Tuning a helical minibinder against a bacterial toxin

The target was a toxin from Gammaproteobacteria, or possibly one domain of it. The binding site lay on its helices, where aromatic and aliphatic side chains sat among several acidic ones.

Target sequence: MLSLNKHPLAEEDLIAIWIYGCETWSANQADHYFELLEAKINSLREFAGRYPLRSQFNPPIRICPHLSHIIIYTIDADTVTIIRVLHKTMNVEQRL

The starting binder, 81 residues long, met this site with two helices: QSYEERLKEMEEKNKKLKKQIKTLKKYLKKPLKALKKAKKSGSSSSKKRAAKLSRRAAFLKRFLPYLMERYAVVEIAIKLQ

Structure prediction before any mutation:
């Protein structure tokens, strides 16, 4: 099972997602959405190779779609690094 | 990037962080109170609610120190300008 790190921007993305959910729906719904998102992120420790490397991006990244978001990550030796967690409608290149 | 633009960006960052910290503190208050109540009660329904609120409290307790440290670092950088 790989180690998991989060880039500071990914942590900020997650915090903003939770706050948005509280403001838009409810704290209970924000909790549920966050827990599902965190579970998917943690699953990459085992299944990180499931999503193809996308070399058209600079740097090259992997994208795991989940719910209304995409999880952008890289694999380096024993470590999965979460780079960003973006809404699926966002432009990936602008936010790398 | 000019000194004035960099300073403005740092000040805007800190305003955003301060709002986020305030929001997280607000949503952390209720779970902590409910956990104390569930500990005293011991009832099955009280324990289930406390477990749910414990999970919220756990990730908010992770988020809040992160944001507070970010705020402090940026505030120091602003003062050194």

All structures and outcomes here were computed rather than measured, so every effect on binding is a prediction. Each step changed the best binder so far, called the reference, and its changes were kept only if they improved on it.

1. Tyrosine 27, on the binder's first helix, was changed to phenylalanine. The tyrosine had rested against the target's Trp18, Cys22 and Ala27. What this did to predicted binding was weaken it. Phenylalanine kept the first two contacts but lost Ala27, suggesting that the hydroxyl had supplied useful reach.

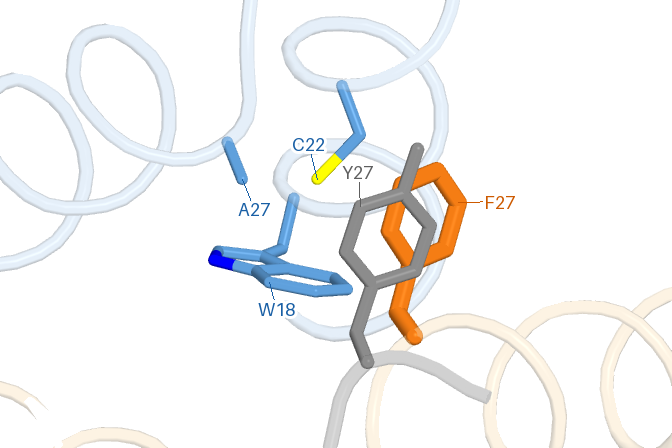
Tyrosine 27 (gray) to phenylalanine (orange), with the target's Trp18, Cys22 and Ala27 in blue. The close-ups each come from a single predicted structure, whose polar contacts are dashed; the discussion ignores those that don't recur across predictions.

2. Leucine 67, which sat on the second helix against the target's Ile15, became lysine. The modeling suggested a far less potent binder than the reference. The variant could not be placed reliably on the target, perhaps because a charge was poorly tolerated at this hydrophobic contact.

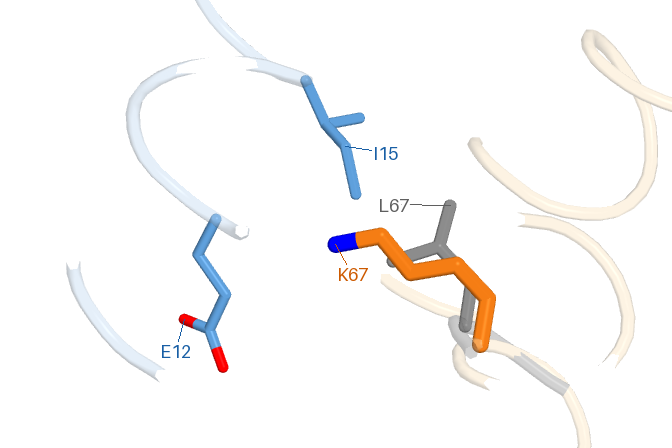
Leucine 67 to lysine, overlaid on the earlier design's pose, with the target's Glu12 and Ile15.

3. Tyrosine 66 on the second helix became isoleucine. It had hydrogen-bonded to the backbone of the target's Pro8 and touched Glu11, Glu12 and Ile15. The prediction was that this strengthened binding, and the variant became the reference. Isoleucine touched only Glu11, which the binder's Phe63 now reached too. These contacts did not explain the gain, though a compact side chain may have fitted more easily.

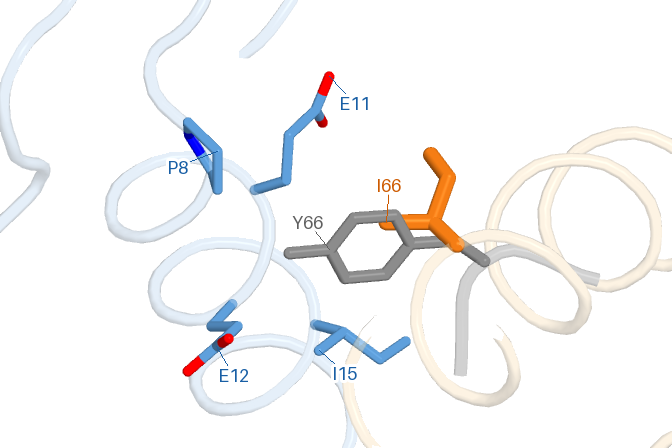
Tyrosine 66 to isoleucine, beside the target's Pro8, Glu11, Glu12 and Ile15.

4. Arginine 56 on the second helix was changed to tryptophan. It had lain against the target's Trp18, Ala27 and Asp31, with a hydrogen bond to Asn28 and a salt bridge to Asp31. With tryptophan introduced, modeled binding was far looser. No dependable bound arrangement emerged, and a rigid, neutral ring probably could not replace arginine's polar interactions.

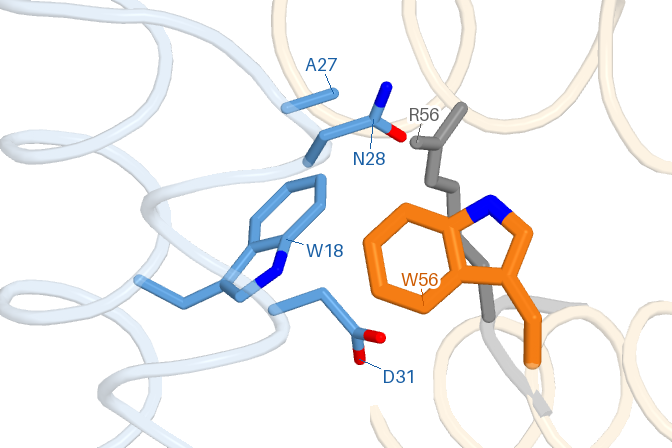
Arginine 56 to tryptophan, with the target's Trp18, Ala27, Asn28 and Asp31.

5. Lysine 13, which formed a salt bridge from the first helix to the target's Glu12, became histidine. Predicted binding afterward was stronger, and the change was kept. Histidine both hydrogen-bonded to Glu12 and lay against it, possibly a snugger fit than flexible lysine offered. Elsewhere, the binder's Leu17, Phe59 and Arg62 gained contacts with the target's Glu12, Glu35 and Phe34, respectively, while its Thr23, Tyr27 and Phe59 lost those with Ile19, Ala27 and Trp18.

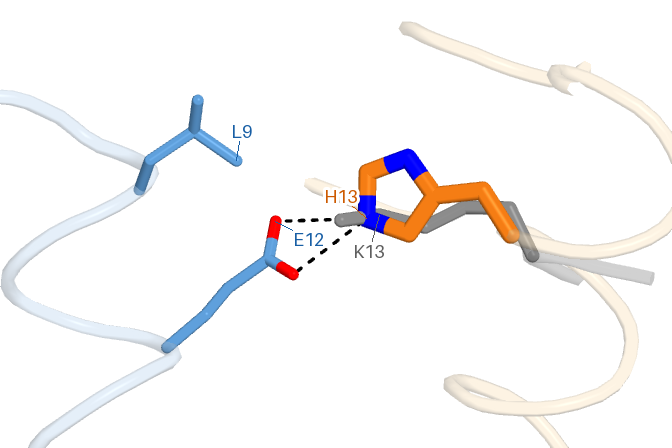
Lysine 13 to histidine, near the target's Leu9 and Glu12.

6. This step paired arginine 56 to glutamine with arginine 70 to alanine, both on the second helix. Arg56 had held its network around the target's Asp31, while Arg70 had touched Pro8 and formed a salt bridge with Glu12. The pair's computed effect was to weaken binding. Gln56 retained only the hydrogen bond to Asn28, and Ala70 scarcely reached Glu12. Losing the salt bridges was a likely cause, though neither change could be blamed alone.

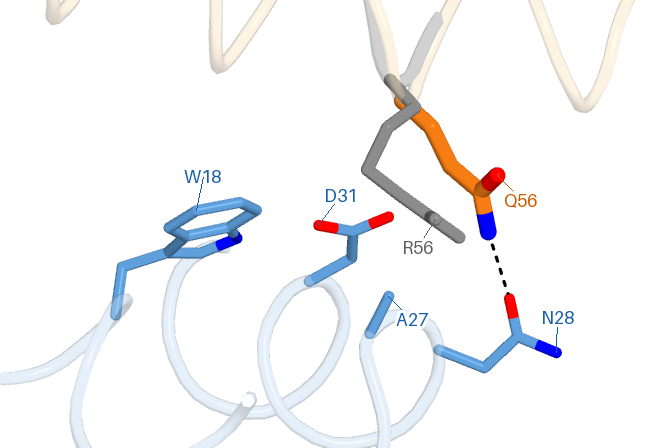
Arginine 56 to glutamine, with the target's Trp18, Ala27, Asn28 and Asp31.

7. On the second helix, arginine 55 became glutamate and phenylalanine 59 became tyrosine. The arginine had formed a salt bridge with the target's Glu35, and the ring had touched Asp31, Phe34 and Glu35. Together the changes were predicted to render the binder much less potent. Glu55 found no lasting partner, Tyr59 kept only Phe34, and the binder's Arg56 lost Trp18. Repulsion between the new glutamate and this acidic patch may have contributed.

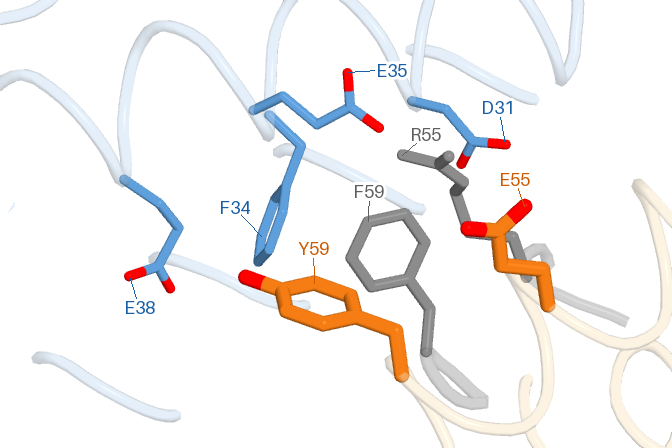
Arginine 55 to glutamate and phenylalanine 59 to tyrosine, with the target's Asp31, Phe34, Glu35 and Glu38.

8. Isoleucine 66, by now touching the target's Ile15 as well as Glu11, was changed to methionine. The expectation from modeling was that this weakened binding. Methionine touched only Glu11, and contacts shifted elsewhere, with the binder's Phe59 trading Asp31 and Glu35 for Trp18. As in step 3, the shorter, branched side chain seemed the better fit.

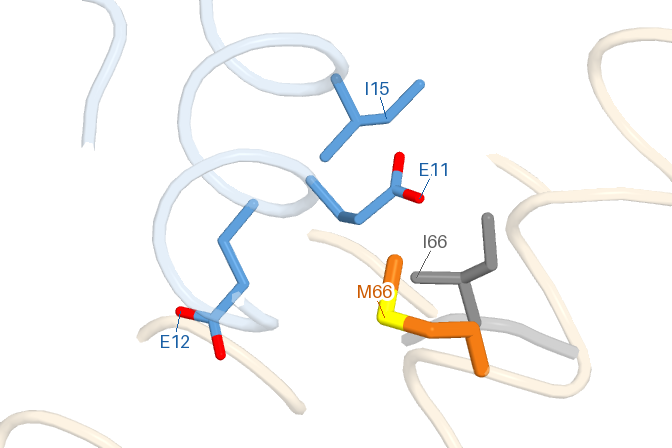
Isoleucine 66 to methionine, beside the target's Glu11, Glu12 and Ile15.

9. Tyrosine 27 became isoleucine, and leucine 60 on the second helix became valine. Both had leaned on the target's Trp18, and the tyrosine also on Cys22. With the pair in place, predicted binding held about steady, so the reference stood. The smaller residues preserved those hydrophobic contacts, which may have sufficed, although the binder's Arg56 lost its hydrogen bond to Asn28 amid other shifts.

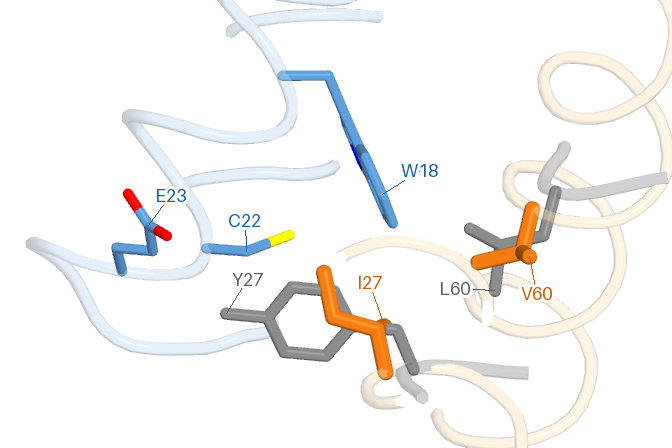
Tyrosine 27 to isoleucine and leucine 60 to valine, with the target's Trp18, Cys22 and Glu23.

10. Tyrosine 27 to phenylalanine was tried again, with the tyrosine now touching the target's Trp18 and Cys22. Computed binding afterward was about the same. Phenylalanine kept both contacts. Unlike in step 1, there was no contact with the target's Ala27 to lose, which may explain the difference.

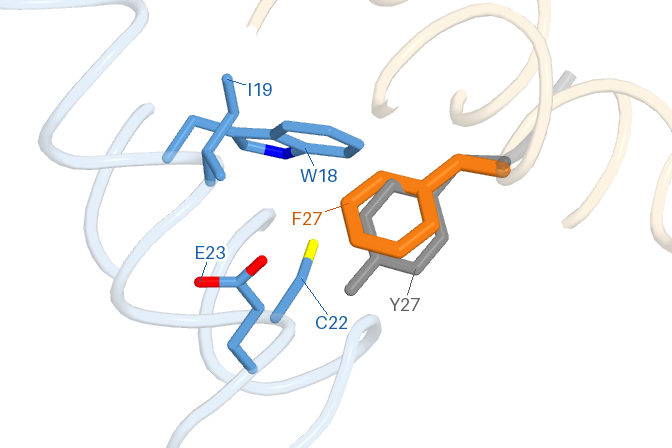
Tyrosine 27 to phenylalanine, with the target's Trp18, Ile19, Cys22 and Glu23.

11. Leucine 67 became asparagine and arginine 70 became glutamine. The leucine had touched the target's Ile15, and the arginine Pro8 and Glu12. What these changes did to modeled binding was weaken it greatly. Asn67 only grazed Glu12 and Ile15, and the binder's Ile66 lost Ile15. Gln70 hydrogen-bonded to the Pro8 backbone but gave up the salt bridge to Glu12. Step 2 suggested that polarity at position 67 was costly, though either change could have mattered here.

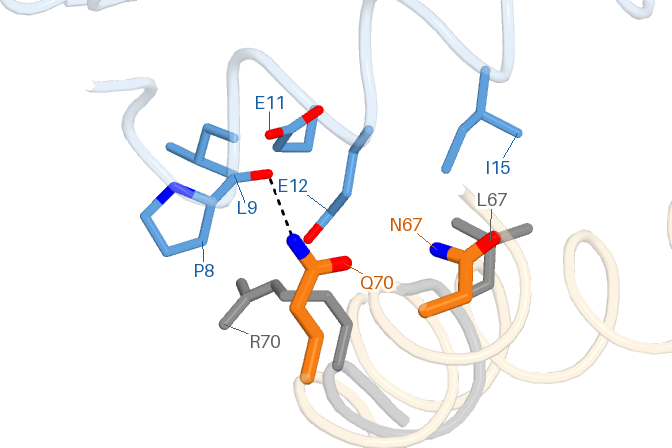
Leucine 67 to asparagine and arginine 70 to glutamine, with the target's Pro8, Glu12 and Ile15.

12. Glutamate 69, on the second helix with no regular partner on the target, became arginine. This was predicted to leave the binder about as potent as the reference. Arginine found no partner either, so extra positive charge apparently did little without an acid to pair with.

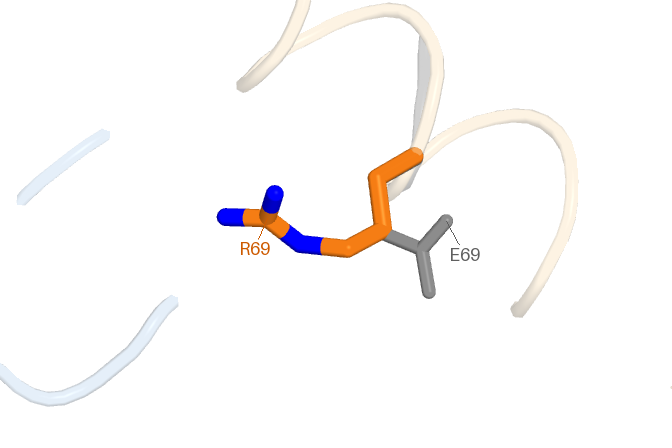
Glutamate 69 to arginine, with no target residue close enough to show.

13. Asparagine 14, on the first helix and without lasting target contact, was changed to lysine. The forecast was essentially unchanged binding. Lysine also stayed clear of the target, probably because this position lay outside the interface.

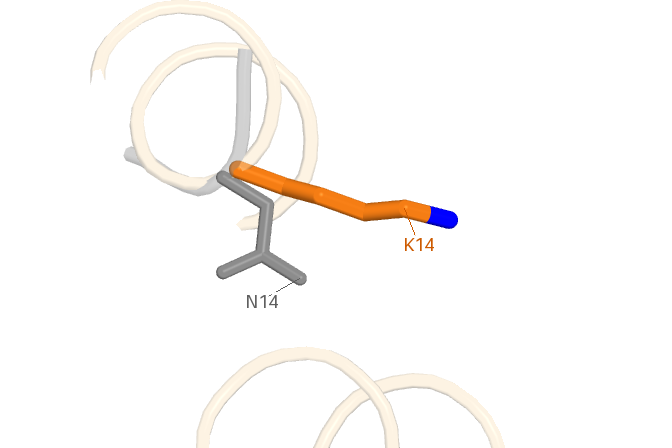
Asparagine 14 to lysine, with no target residue near enough to draw.

14. Phenylalanine 59 became arginine and leucine 60 became isoleucine. The ring had touched the target's Asp31, Phe34 and Glu35, and the leucine Trp18. With both introduced, predicted binding was tighter, and this became the reference. Arg59 formed salt bridges with Asp31 and Glu35 while lying against Trp18 and Phe34, and Ile60 kept Trp18. The binder's Arg55 lost its bridge to Glu35, and its Arg62 lost Phe34. Arginine's long stem and charged tip plausibly suited this aromatic and acidic patch, but neither change was tested alone.

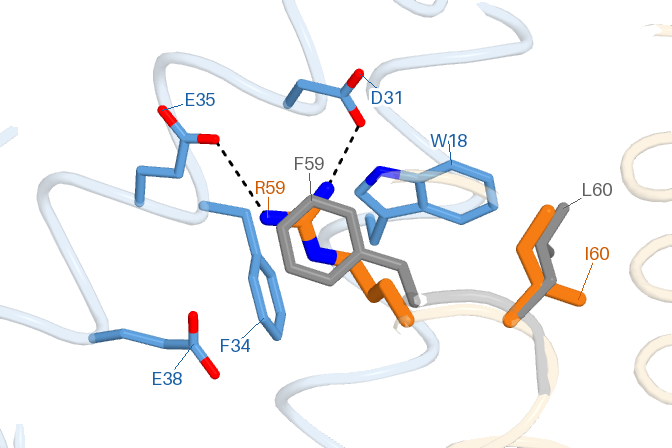
Phenylalanine 59 to arginine and leucine 60 to isoleucine, with the target's Trp18, Asp31, Phe34 and Glu35.

15. Leucine 17 on the first helix became asparagine, and phenylalanine 63 on the second became tryptophan. The leucine had touched the target's Glu12, and the phenylalanine Ile15, Trp18 and Phe34. Modeled binding afterward was weaker. Trp63 added the target's Leu14, but Asn17 lost contact, and the binder's Arg59 and Ile66 lost Trp18 and Ile15, respectively. The larger ring may have displaced its neighbors, or the leucine may have been missed.

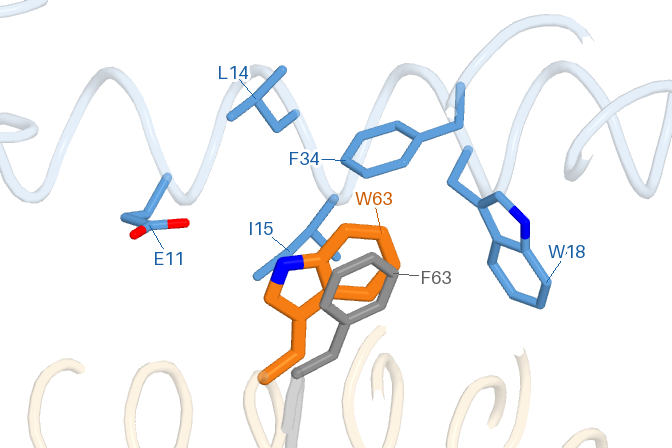
Phenylalanine 63 to tryptophan, among the target's Leu14, Ile15, Trp18 and Phe34.

16. Tyrosine 27, still against the target's Trp18 and Cys22, was changed to phenylalanine in the current reference. The predicted effect was to leave binding much as it was. Phenylalanine kept both contacts and added Ile19, again suggesting that the hydroxyl had become dispensable.

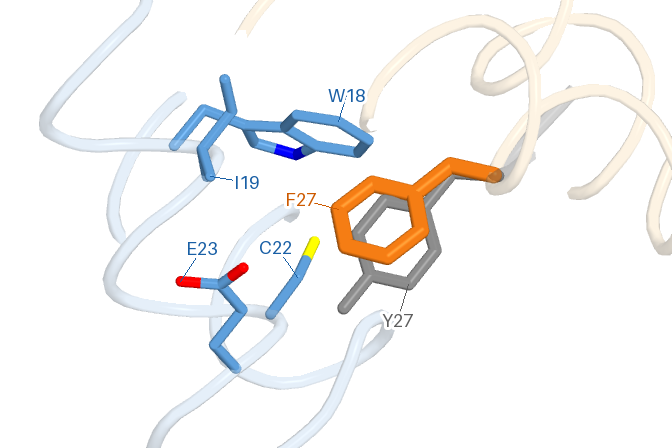
Tyrosine 27 to phenylalanine, beside the target's Trp18, Ile19, Cys22 and Glu23.

17. Lysine 16, on the first helix with no persistent target contact, became arginine. The variant was computed to be about as potent as the reference. Arginine made no lasting contact either, so the target probably saw little difference.

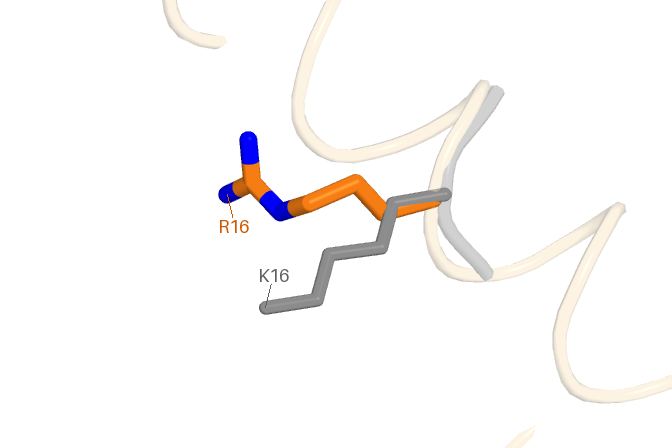
Lysine 16 to arginine, with no target residue close enough to appear.

The best design came from step 14 and was predicted to bind far better than the start, with a confidently modeled interface. It carried lysine 13 to histidine, phenylalanine 59 to arginine, leucine 60 to isoleucine and tyrosine 66 to isoleucine.

Final sequence: QSYEERLKEMEEHNKKLKKQIKTLKKYLKKPLKALKKAKKSGSSSSKKRAAKLSRRAARIKRFLPILMERYAVVEIAIKLQ

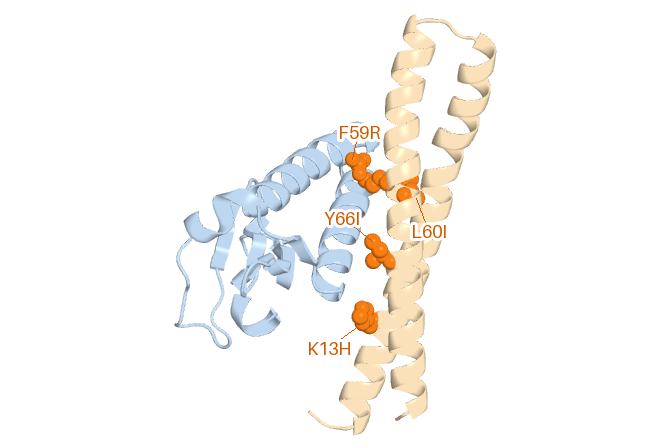
The final complex, with the target in pale blue, the binder in pale orange and the side chains that differ from the start as orange spheres.

The predictions favored a hydrophobic center, with the binder's Leu24, Tyr27, Ile60, Phe63 and Leu67 covering the target's Ile15, Trp18, Ile19 and Phe34. Positions 27 and 60 tolerated smaller hydrophobic residues together, and position 66 preferred isoleucine to tyrosine or methionine.

Around that center, they favored partners for the target's acids: the binder's Arg56 for Asp31, Arg59 for Asp31 and Glu35, Arg62 for Glu38, and Arg70 and His13 for Glu12. They argued against lysine at 67 and tryptophan at 56. Paired changes also cautioned against removing the arginines at 56 and 70, placing an acid at 55, or enlarging Phe63 while making position 17 polar. Added positive charge away from the interface brought no predicted benefit.